Client: The target is a YCII-related domain-containing protein from Actinomycetes: MKYLLTINMHQGLWDGLSEEEHNSVYAAHERFLAATTESGEFICTKAFDSPAASHTVRIREDATEVATGLASDSETFLCGYYLVECASIDRAIELAALVPEARHTAVEVRPIIHEQGKE

The starting nanobody, numbered sequentially along its chain, is: EVQLVESGGGLVQPGGSLRLSCAASGRTSNLVNMAWFRQAPGQEREFVAGIRVIDGKTLYADSVRGRFTNSRDNSKNTLYLQMNSLRAEDTAVYYCAAVGFPPPGDPSKPSAYYYWGQGTLVTVSS

In silico complex, binder last:
Amino acid sequence: MKYLLTINMHQGLWDGLSEEEHNSVYAAHERFLAATTESGEFICTKAFDSPAASHTVRIREDATEVATGLASDSETFLCGYYLVECASIDRAIELAALVPEARHTAVEVRPIIHEQGKE
Amino acid sequence: EVQLVESGGGLVQPGGSLRLSCAASGRTSNLVNMAWFRQAPGQEREFVAGIRVIDGKTLYADSVRGRFTNSRDNSKNTLYLQMNSLRAEDTAVYYCAAVGFPPPGDPSKPSAYYYWGQGTLVTVSS
Repeated sequence: MKYLLTINMHQGLWDGLSEEEHNSVYAAHERFLAATTESGEFICTKAFDSPAASHTVRIREDATEVATGLASDSETFLCGYYLVECASIDRAIELAALVPEARHTAVEVRPIIHEQGKE
Repeated sequence: EVQLVESGGGLVQPGGSLRLSCAASGRTSNLVNMAWFRQAPGQEREFVAGIRVIDGKTLYADSVRGRFTNSRDNSKNTLYLQMNSLRAEDTAVYYCAAVGFPPPGDPSKPSAYYYWGQGTLVTVSS
């Protein structure tokens, strides 16, 4: 079954980490990618641009409203994800625990129940 | 793991040109951003130019804007720095740097980069 592991950023927390802590995060992502590629569980990953490069679109009373930024004002925001295929949600949770943002912010495990589109 | 190897440094006269290359190997598909930094003796590393891997969007330090061009050959996993109108103050060791996830918030900071080359010396002298 496929699971989306969402990776959340808190810019203030990230900026407050030392260079040593930053390097530990980069090393952990590299280890995660290497391990899940070797096991065949890795499918793909995406990294998103900053909230300032994003736009939120709403239709209100038949008018299009476009605002710069994300739909939520949360201090944390989705900055990327891993798409994995593994045997169970328990395995997906084990994989999520290897993602370094589980320590500083959070990693969501989202089971995928439908997919459609280009491969 | 990604390995970066710079080349193309050397001695050049003021007003001259030089092209630096940075060959990337290993898990290069993980890379989000690459950059050139430079370090003169007794100075901290200074941002020169950055490039976002997915779309080639570039950022330049003010001191090199209009003189240097940062570009990347995706098929060869190679980052280039074309340096024109060189000045004595461009003399430094030039380092190639790269990073994967998370993407850099400020790509002009050395702390935004995880992988580093050993550097190539550029000397601009009469």

Consultant: None of these binders has been made or assayed, so every structure and binding effect here is a prediction.

Client: What does the swap Y114->H in the binder's CDR3 do?

Consultant: It is predicted to impair binding. Y114 lies against the target's helical residues N23, Y26 and A27. Histidine keeps N23 and Y26 but loses A27, so the smaller, more polar ring probably covers this surface less well.

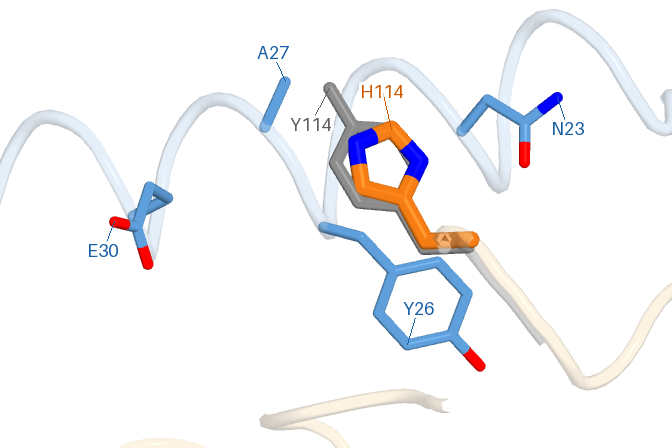
Y114->H beside target N23, Y26, A27 and E30, with the old side chain gray, the new one orange and target residues blue. Dashes in these pictures mark polar contacts in a single prediction; the text follows the consensus of the predictions, so the two can differ.

Client: And Y114->N with its neighbor Y115->S?

Consultant: The pair comes out far behind in the prediction, with no reliable placement of the binder. Y115 normally rests on target E30 and hydrogen-bonds to it. Replacing both rings with short polar groups plausibly strips too much cover from the helix, though I can't divide the blame.

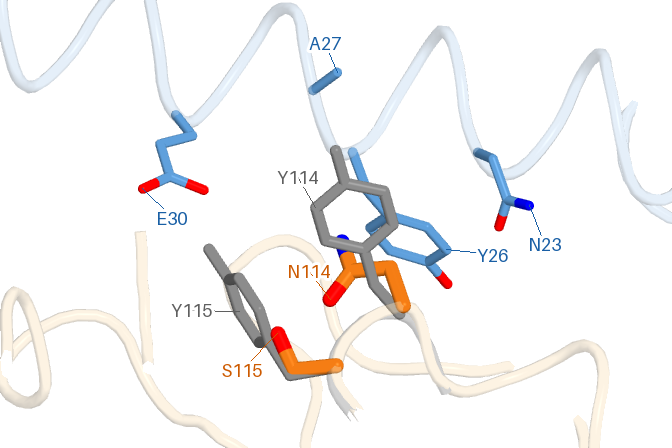
Y114->N and Y115->S laid onto the earlier pose, near target N23, Y26, A27 and E30.

Client: How about F101->Y and A112->H, both in CDR3?

Consultant: Together they are predicted to impair binding. F101 fills a largely nonpolar pocket lined by target I7, H29, A47, C79 and G80; tyrosine keeps all but C79. Where A112 only grazes target Y26, H112 makes a backbone hydrogen bond to it and touches H22. Binder R45 gains a salt bridge to target E19, but binder P102 leaves target M9. Neither swap can be singled out from this round.

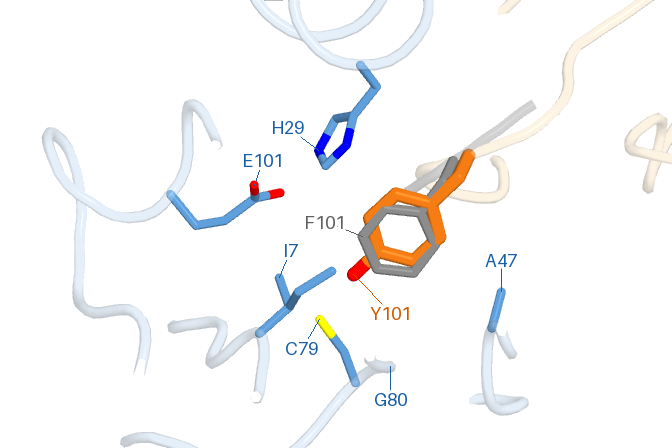
F101->Y among target I7, H29, A47, C79 and G80.

Client: What happens with P102->L?

Consultant: That falls behind in the prediction. This CDR3 proline nestles against target M9, W14, V25 and Y26, with a backbone hydrogen bond to Y26. Leucine touches A47 instead and the binder shifts: its F101 trades target C79 for Y82, and its E1 loses a backbone hydrogen bond to target E30. Proline's compact, rigid ring probably holds the loop in register.

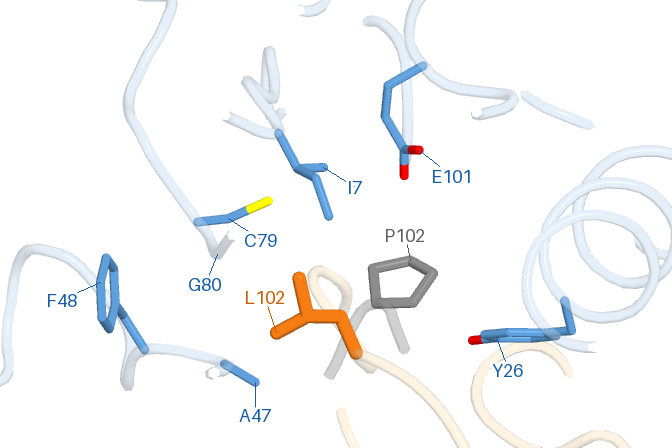
P102->L with target I7, Y26, A47, F48 and C79.

Client: And F101->Y alone?

Consultant: It is predicted to impair binding severely, and no dependable pose emerges. The added hydroxyl may be too bulky or polar for the pocket. The milder setback alongside H112 suggests that histidine partly compensates.

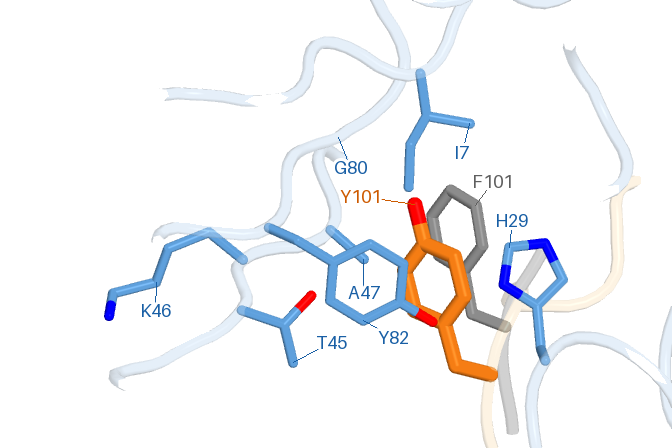
F101->Y near target I7, H29, A47, G80 and Y82.

Client: What about F101->M?

Consultant: Methionine is predicted to improve binding, and this becomes the current lead. It keeps target I7, H29 and A47 while giving up C79 and G80, and binder P103 now reaches C79. A backbone hydrogen bond to target Y26 passes from binder P102 to S111. My inference is that a flexible nonpolar chain lets the loop settle better than a stiff ring does.

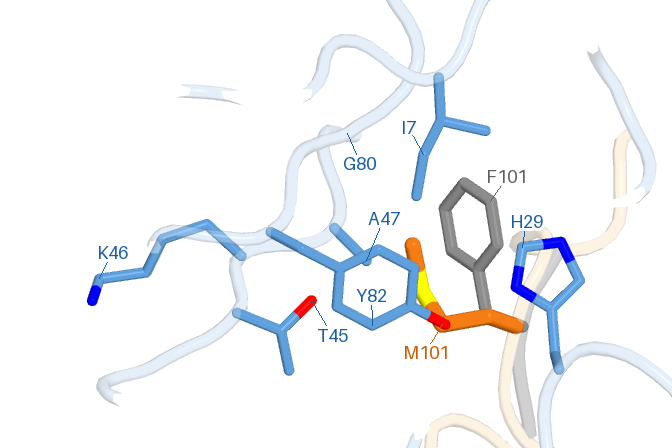
F101->M near target I7, H29, A47, G80 and Y82.

Client: On that lead, what does Y115->K do?

Consultant: It comes out behind in the prediction. Lysine replaces the hydrogen bond to target E30 with a salt bridge, but binder E1 and S111 lose their backbone hydrogen bonds to target E30 and Y26. An exposed, mobile charge pair may be worth less than a ring that steadies its surroundings.

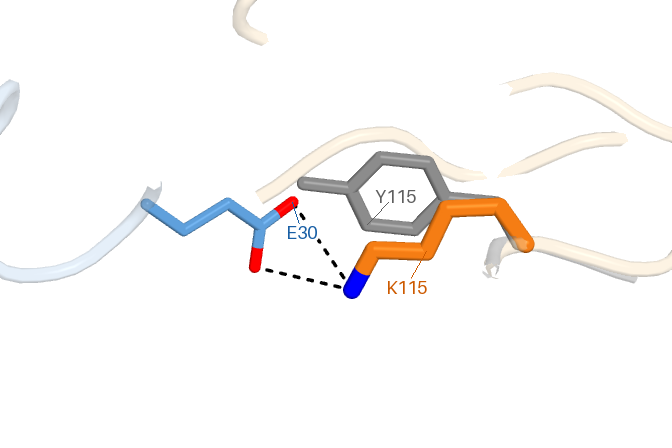
Y115->K beside target E30.

Client: And P103->K with G105->P, in CDR3?

Consultant: The prediction puts them behind the current lead. K103 forms a salt bridge with target D49 but abandons proline's packing on A47 and C79. P105 touches target W14, where glycine has no lasting contact. The lost packing could matter, as could the altered backbone flexibility.

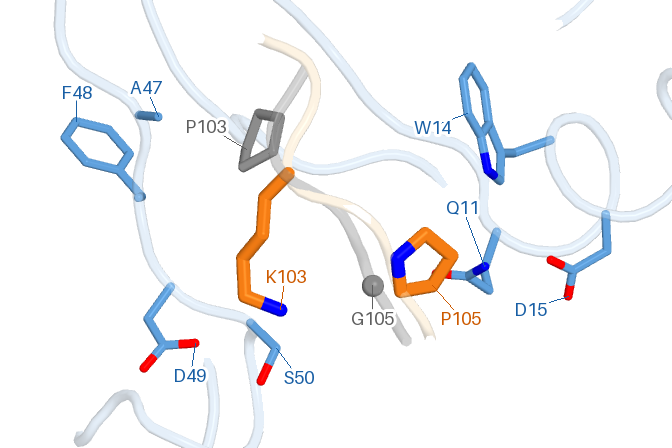
P103->K and G105->P near target W14, A47, F48, D49 and S50.

Client: How do G105->Y and A112->V fare?

Consultant: They come out ahead in the prediction, and both join M101 in the current lead. Unlike glycine, Y105 spreads over target D49, S50, F77 and C79 and hydrogen-bonds to the backbone of F48, whose strand edge offers a polar anchor. V112 makes a backbone hydrogen bond to target Y26, while binder S111 moves its own from Y26 to H22. The newly covered patch is an appealing explanation, but the credit belongs to the pair.

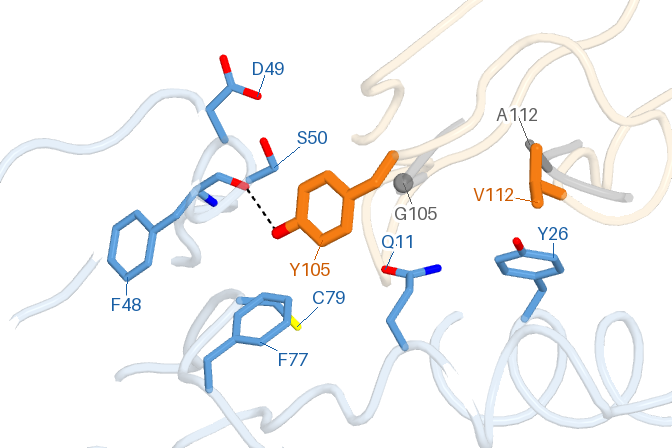
G105->Y and A112->V with target Y26, F48, D49, S50, F77 and C79.

Client: What about R27->Y in CDR1 together with Y105->W?

Consultant: That combination is predicted to impair binding substantially. Binder residue 27 leaves target A34 to touch L33 and hydrogen-bond to T37. W105 keeps tyrosine's contacts and adds target M9, Q11 and P51, although binder S111 loses its bond to H22. The contacts don't explain so large a drop, and touching more of the target is no guarantee of a better fit.

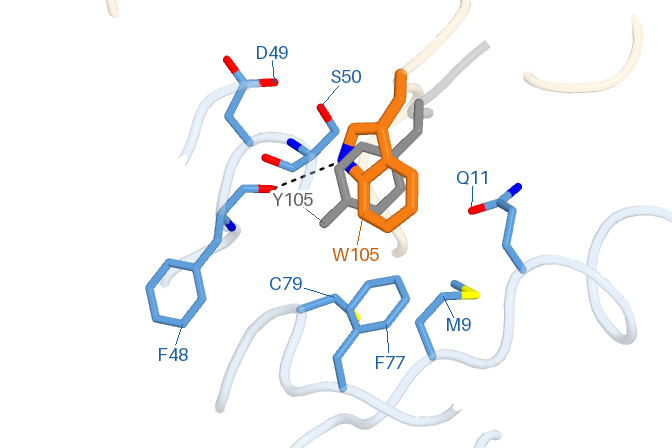
Y105->W among target M9, Q11, F48, D49, S50, F77 and C79.

Client: And M101->L with P102->R?

Consultant: These land far behind in the prediction. Leucine leaves target I7 and A47 for E30 and L33, keeping H29. Arginine forms a salt bridge to the target's E101 and touches Y26 and H29, but gives up M9, W14 and V25. Binder P103 and Y105 also come off target C79, and Y115 stops packing on E30. The charge pair seems a poor trade for so much nonpolar contact.

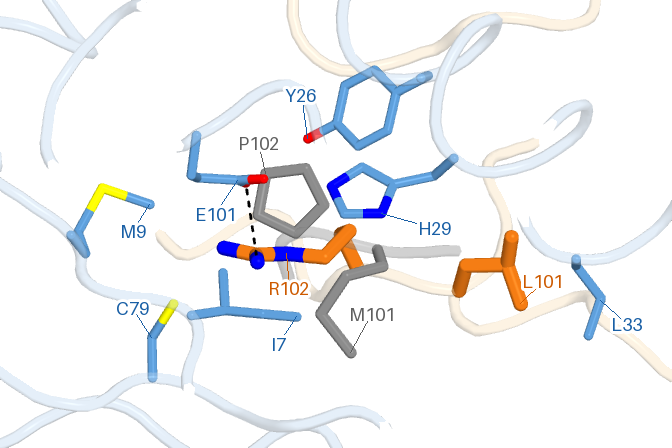
M101->L and P102->R near target I7, M9, Y26, H29, L33, C79 and E101.

Client: What comes of Y105->L plus S111->N?

Consultant: They are predicted to impair binding. N111 preserves the backbone hydrogen bond to target H22. L105 touches only target Q11 and S50, and its side chain cannot hydrogen-bond to F48. That makes leucine the likelier cause, though it isn't isolated.

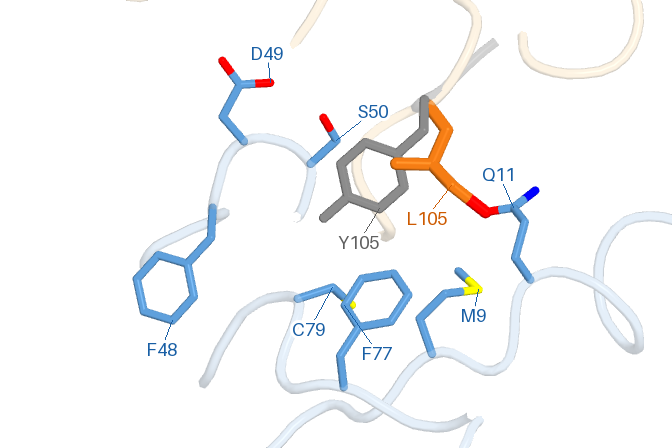
Y105->L near target Q11, F48, D49, S50, F77 and C79.

Client: How does Y114->M do?

Consultant: Predicted binding suffers badly, and the binder has no convincing pose. Methionine suits the pocket at binder position 101, but the helix face at target N23, Y26 and A27 appears to want a broad, flat ring. That fits the smaller penalty for histidine.

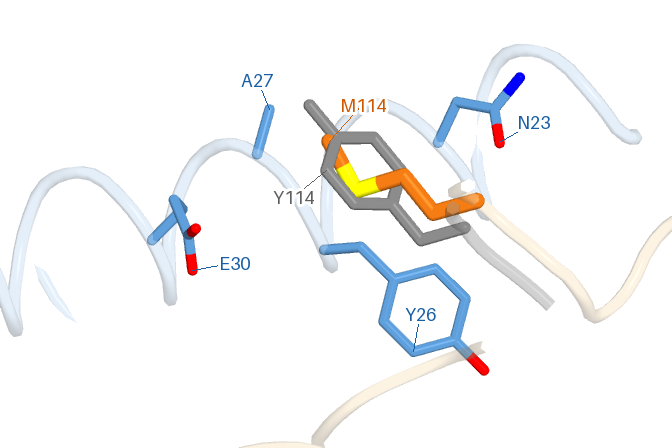
Y114->M beside target N23, Y26, A27 and E30.

Client: And Y105->P by itself?

Consultant: It trails the current lead in the prediction. Proline contacts target M9, Q11 and W14, forfeiting the F48 bond and tyrosine's patch. Binder M101 loses target I7, and binder S111 and V112 lose their backbone hydrogen bonds. Target E30 gains a salt bridge from binder R27, but binder E1 brings a like charge close. This single swap suggests that Y105 helps seat the whole loop.

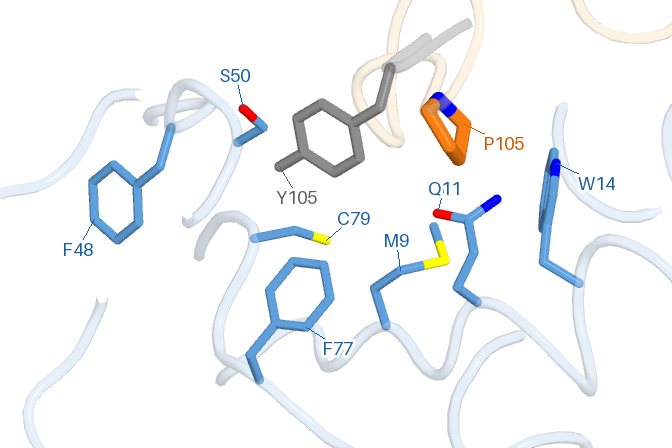
Y105->P near target M9, Q11, W14, F48, F77 and C79.

Client: What about Y105->H with Y114->R?

Consultant: The prediction places this far behind, without a trustworthy pose. One tyrosine's grip around target F48 and the other's along N23, Y26 and A27 are disturbed at once, so either swap or both could be responsible.

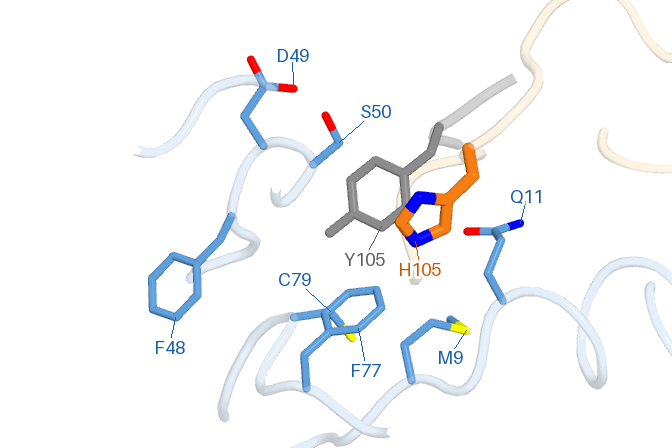
Y105->H near target F48, D49, S50, F77 and C79.

Client: And R27->Y paired with R52->K in CDR2?

Consultant: This pairing is predicted to impair binding. Binder Y27 gives up arginine's contact with target A34 and finds no stable replacement. K52 retains the salt bridge to target D49, though lysine offers fewer hydrogen-bonding options than arginine. Either difference might account for the decline.

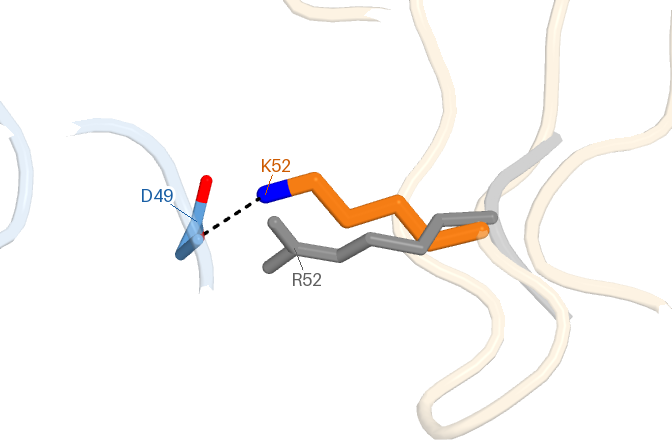
R52->K beside target D49.

Client: What do N30->L in CDR1 and Y115->N do?

Consultant: They come out behind in the prediction. Binder L30 touches target L33 just as asparagine does, while N115 hardly reaches target E30. Binder Y114 picks up E30, but E1 loses its bond there and Y105 slips off target C79. I suspect the missing ring at 115, without being able to separate the swaps.

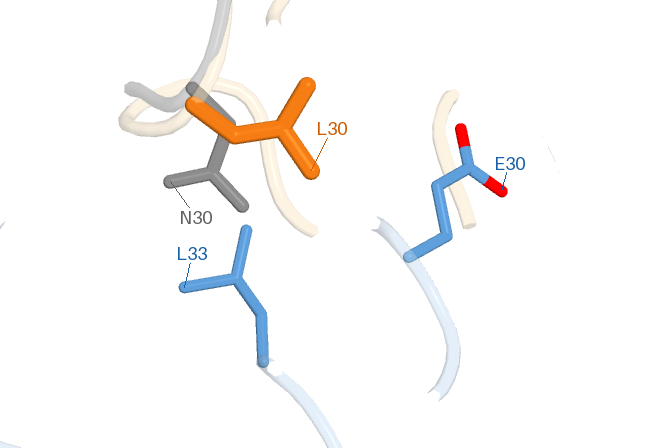
N30->L near target E30 and L33.

Client: And V112->I with Y115->T?

Consultant: Predicted binding drops sharply. I112 keeps the backbone hydrogen bond to target Y26, but T115 loses hold of target E30. Farther away, binder Y105 loses both its F48 bond and its C79 contact. Threonine may be too short, and the larger isoleucine may also nudge the loop.

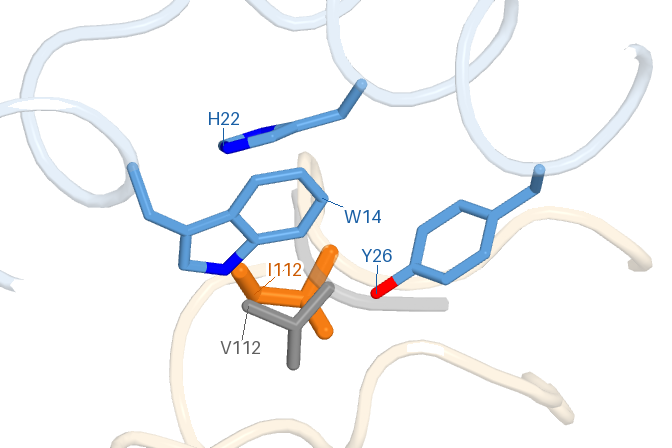
V112->I near target W14, H22 and Y26.

Client: Which design is best overall?

Consultant: The one carrying F101->M, G105->Y and A112->V. It comes out ahead of the start in the prediction, with moderate confidence in its modelled interface.

Its sequence is: EVQLVESGGGLVQPGGSLRLSCAASGRTSNLVNMAWFRQAPGQEREFVAGIRVIDGKTLYADSVRGRFTNSRDNSKNTLYLQMNSLRAEDTAVYYCAAVGMPPPYDPSKPSVYYYWGQGTLVTVSS

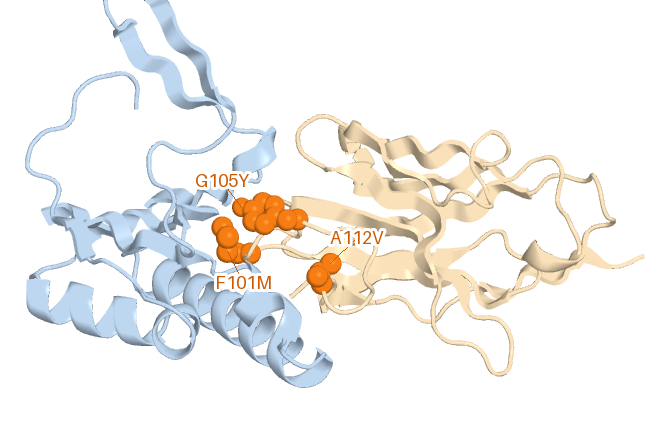
The final complex, with the target pale blue, the binder pale orange and side chains that differ from the start as orange spheres.

Client: So what does this target want from a binder?

Consultant: The predictions favor a CDR3 that spans the target's helix and strands. At binder position 101 they prefer flexible, nonpolar methionine against target I7, H29 and A47, followed by compact prolines, P102 against M9, W14, V25 and Y26 and P103 against A47 and C79. Tyrosine suits binder position 105, covering target F77 and C79 while bonding to the F48 backbone. Binder S111 and V112 add backbone hydrogen bonds to target H22 and Y26, and binder Y114 and Y115 lay aromatic rings along the helix from N23 to E30. At the edges, binder R45 and R52 pair with target E19 and D49, though their contributions aren't isolated.

The predictions argue against tyrosine at binder position 101, replacing those prolines or the tyrosines at 105, 114 and 115, and trading close packing for a new salt bridge.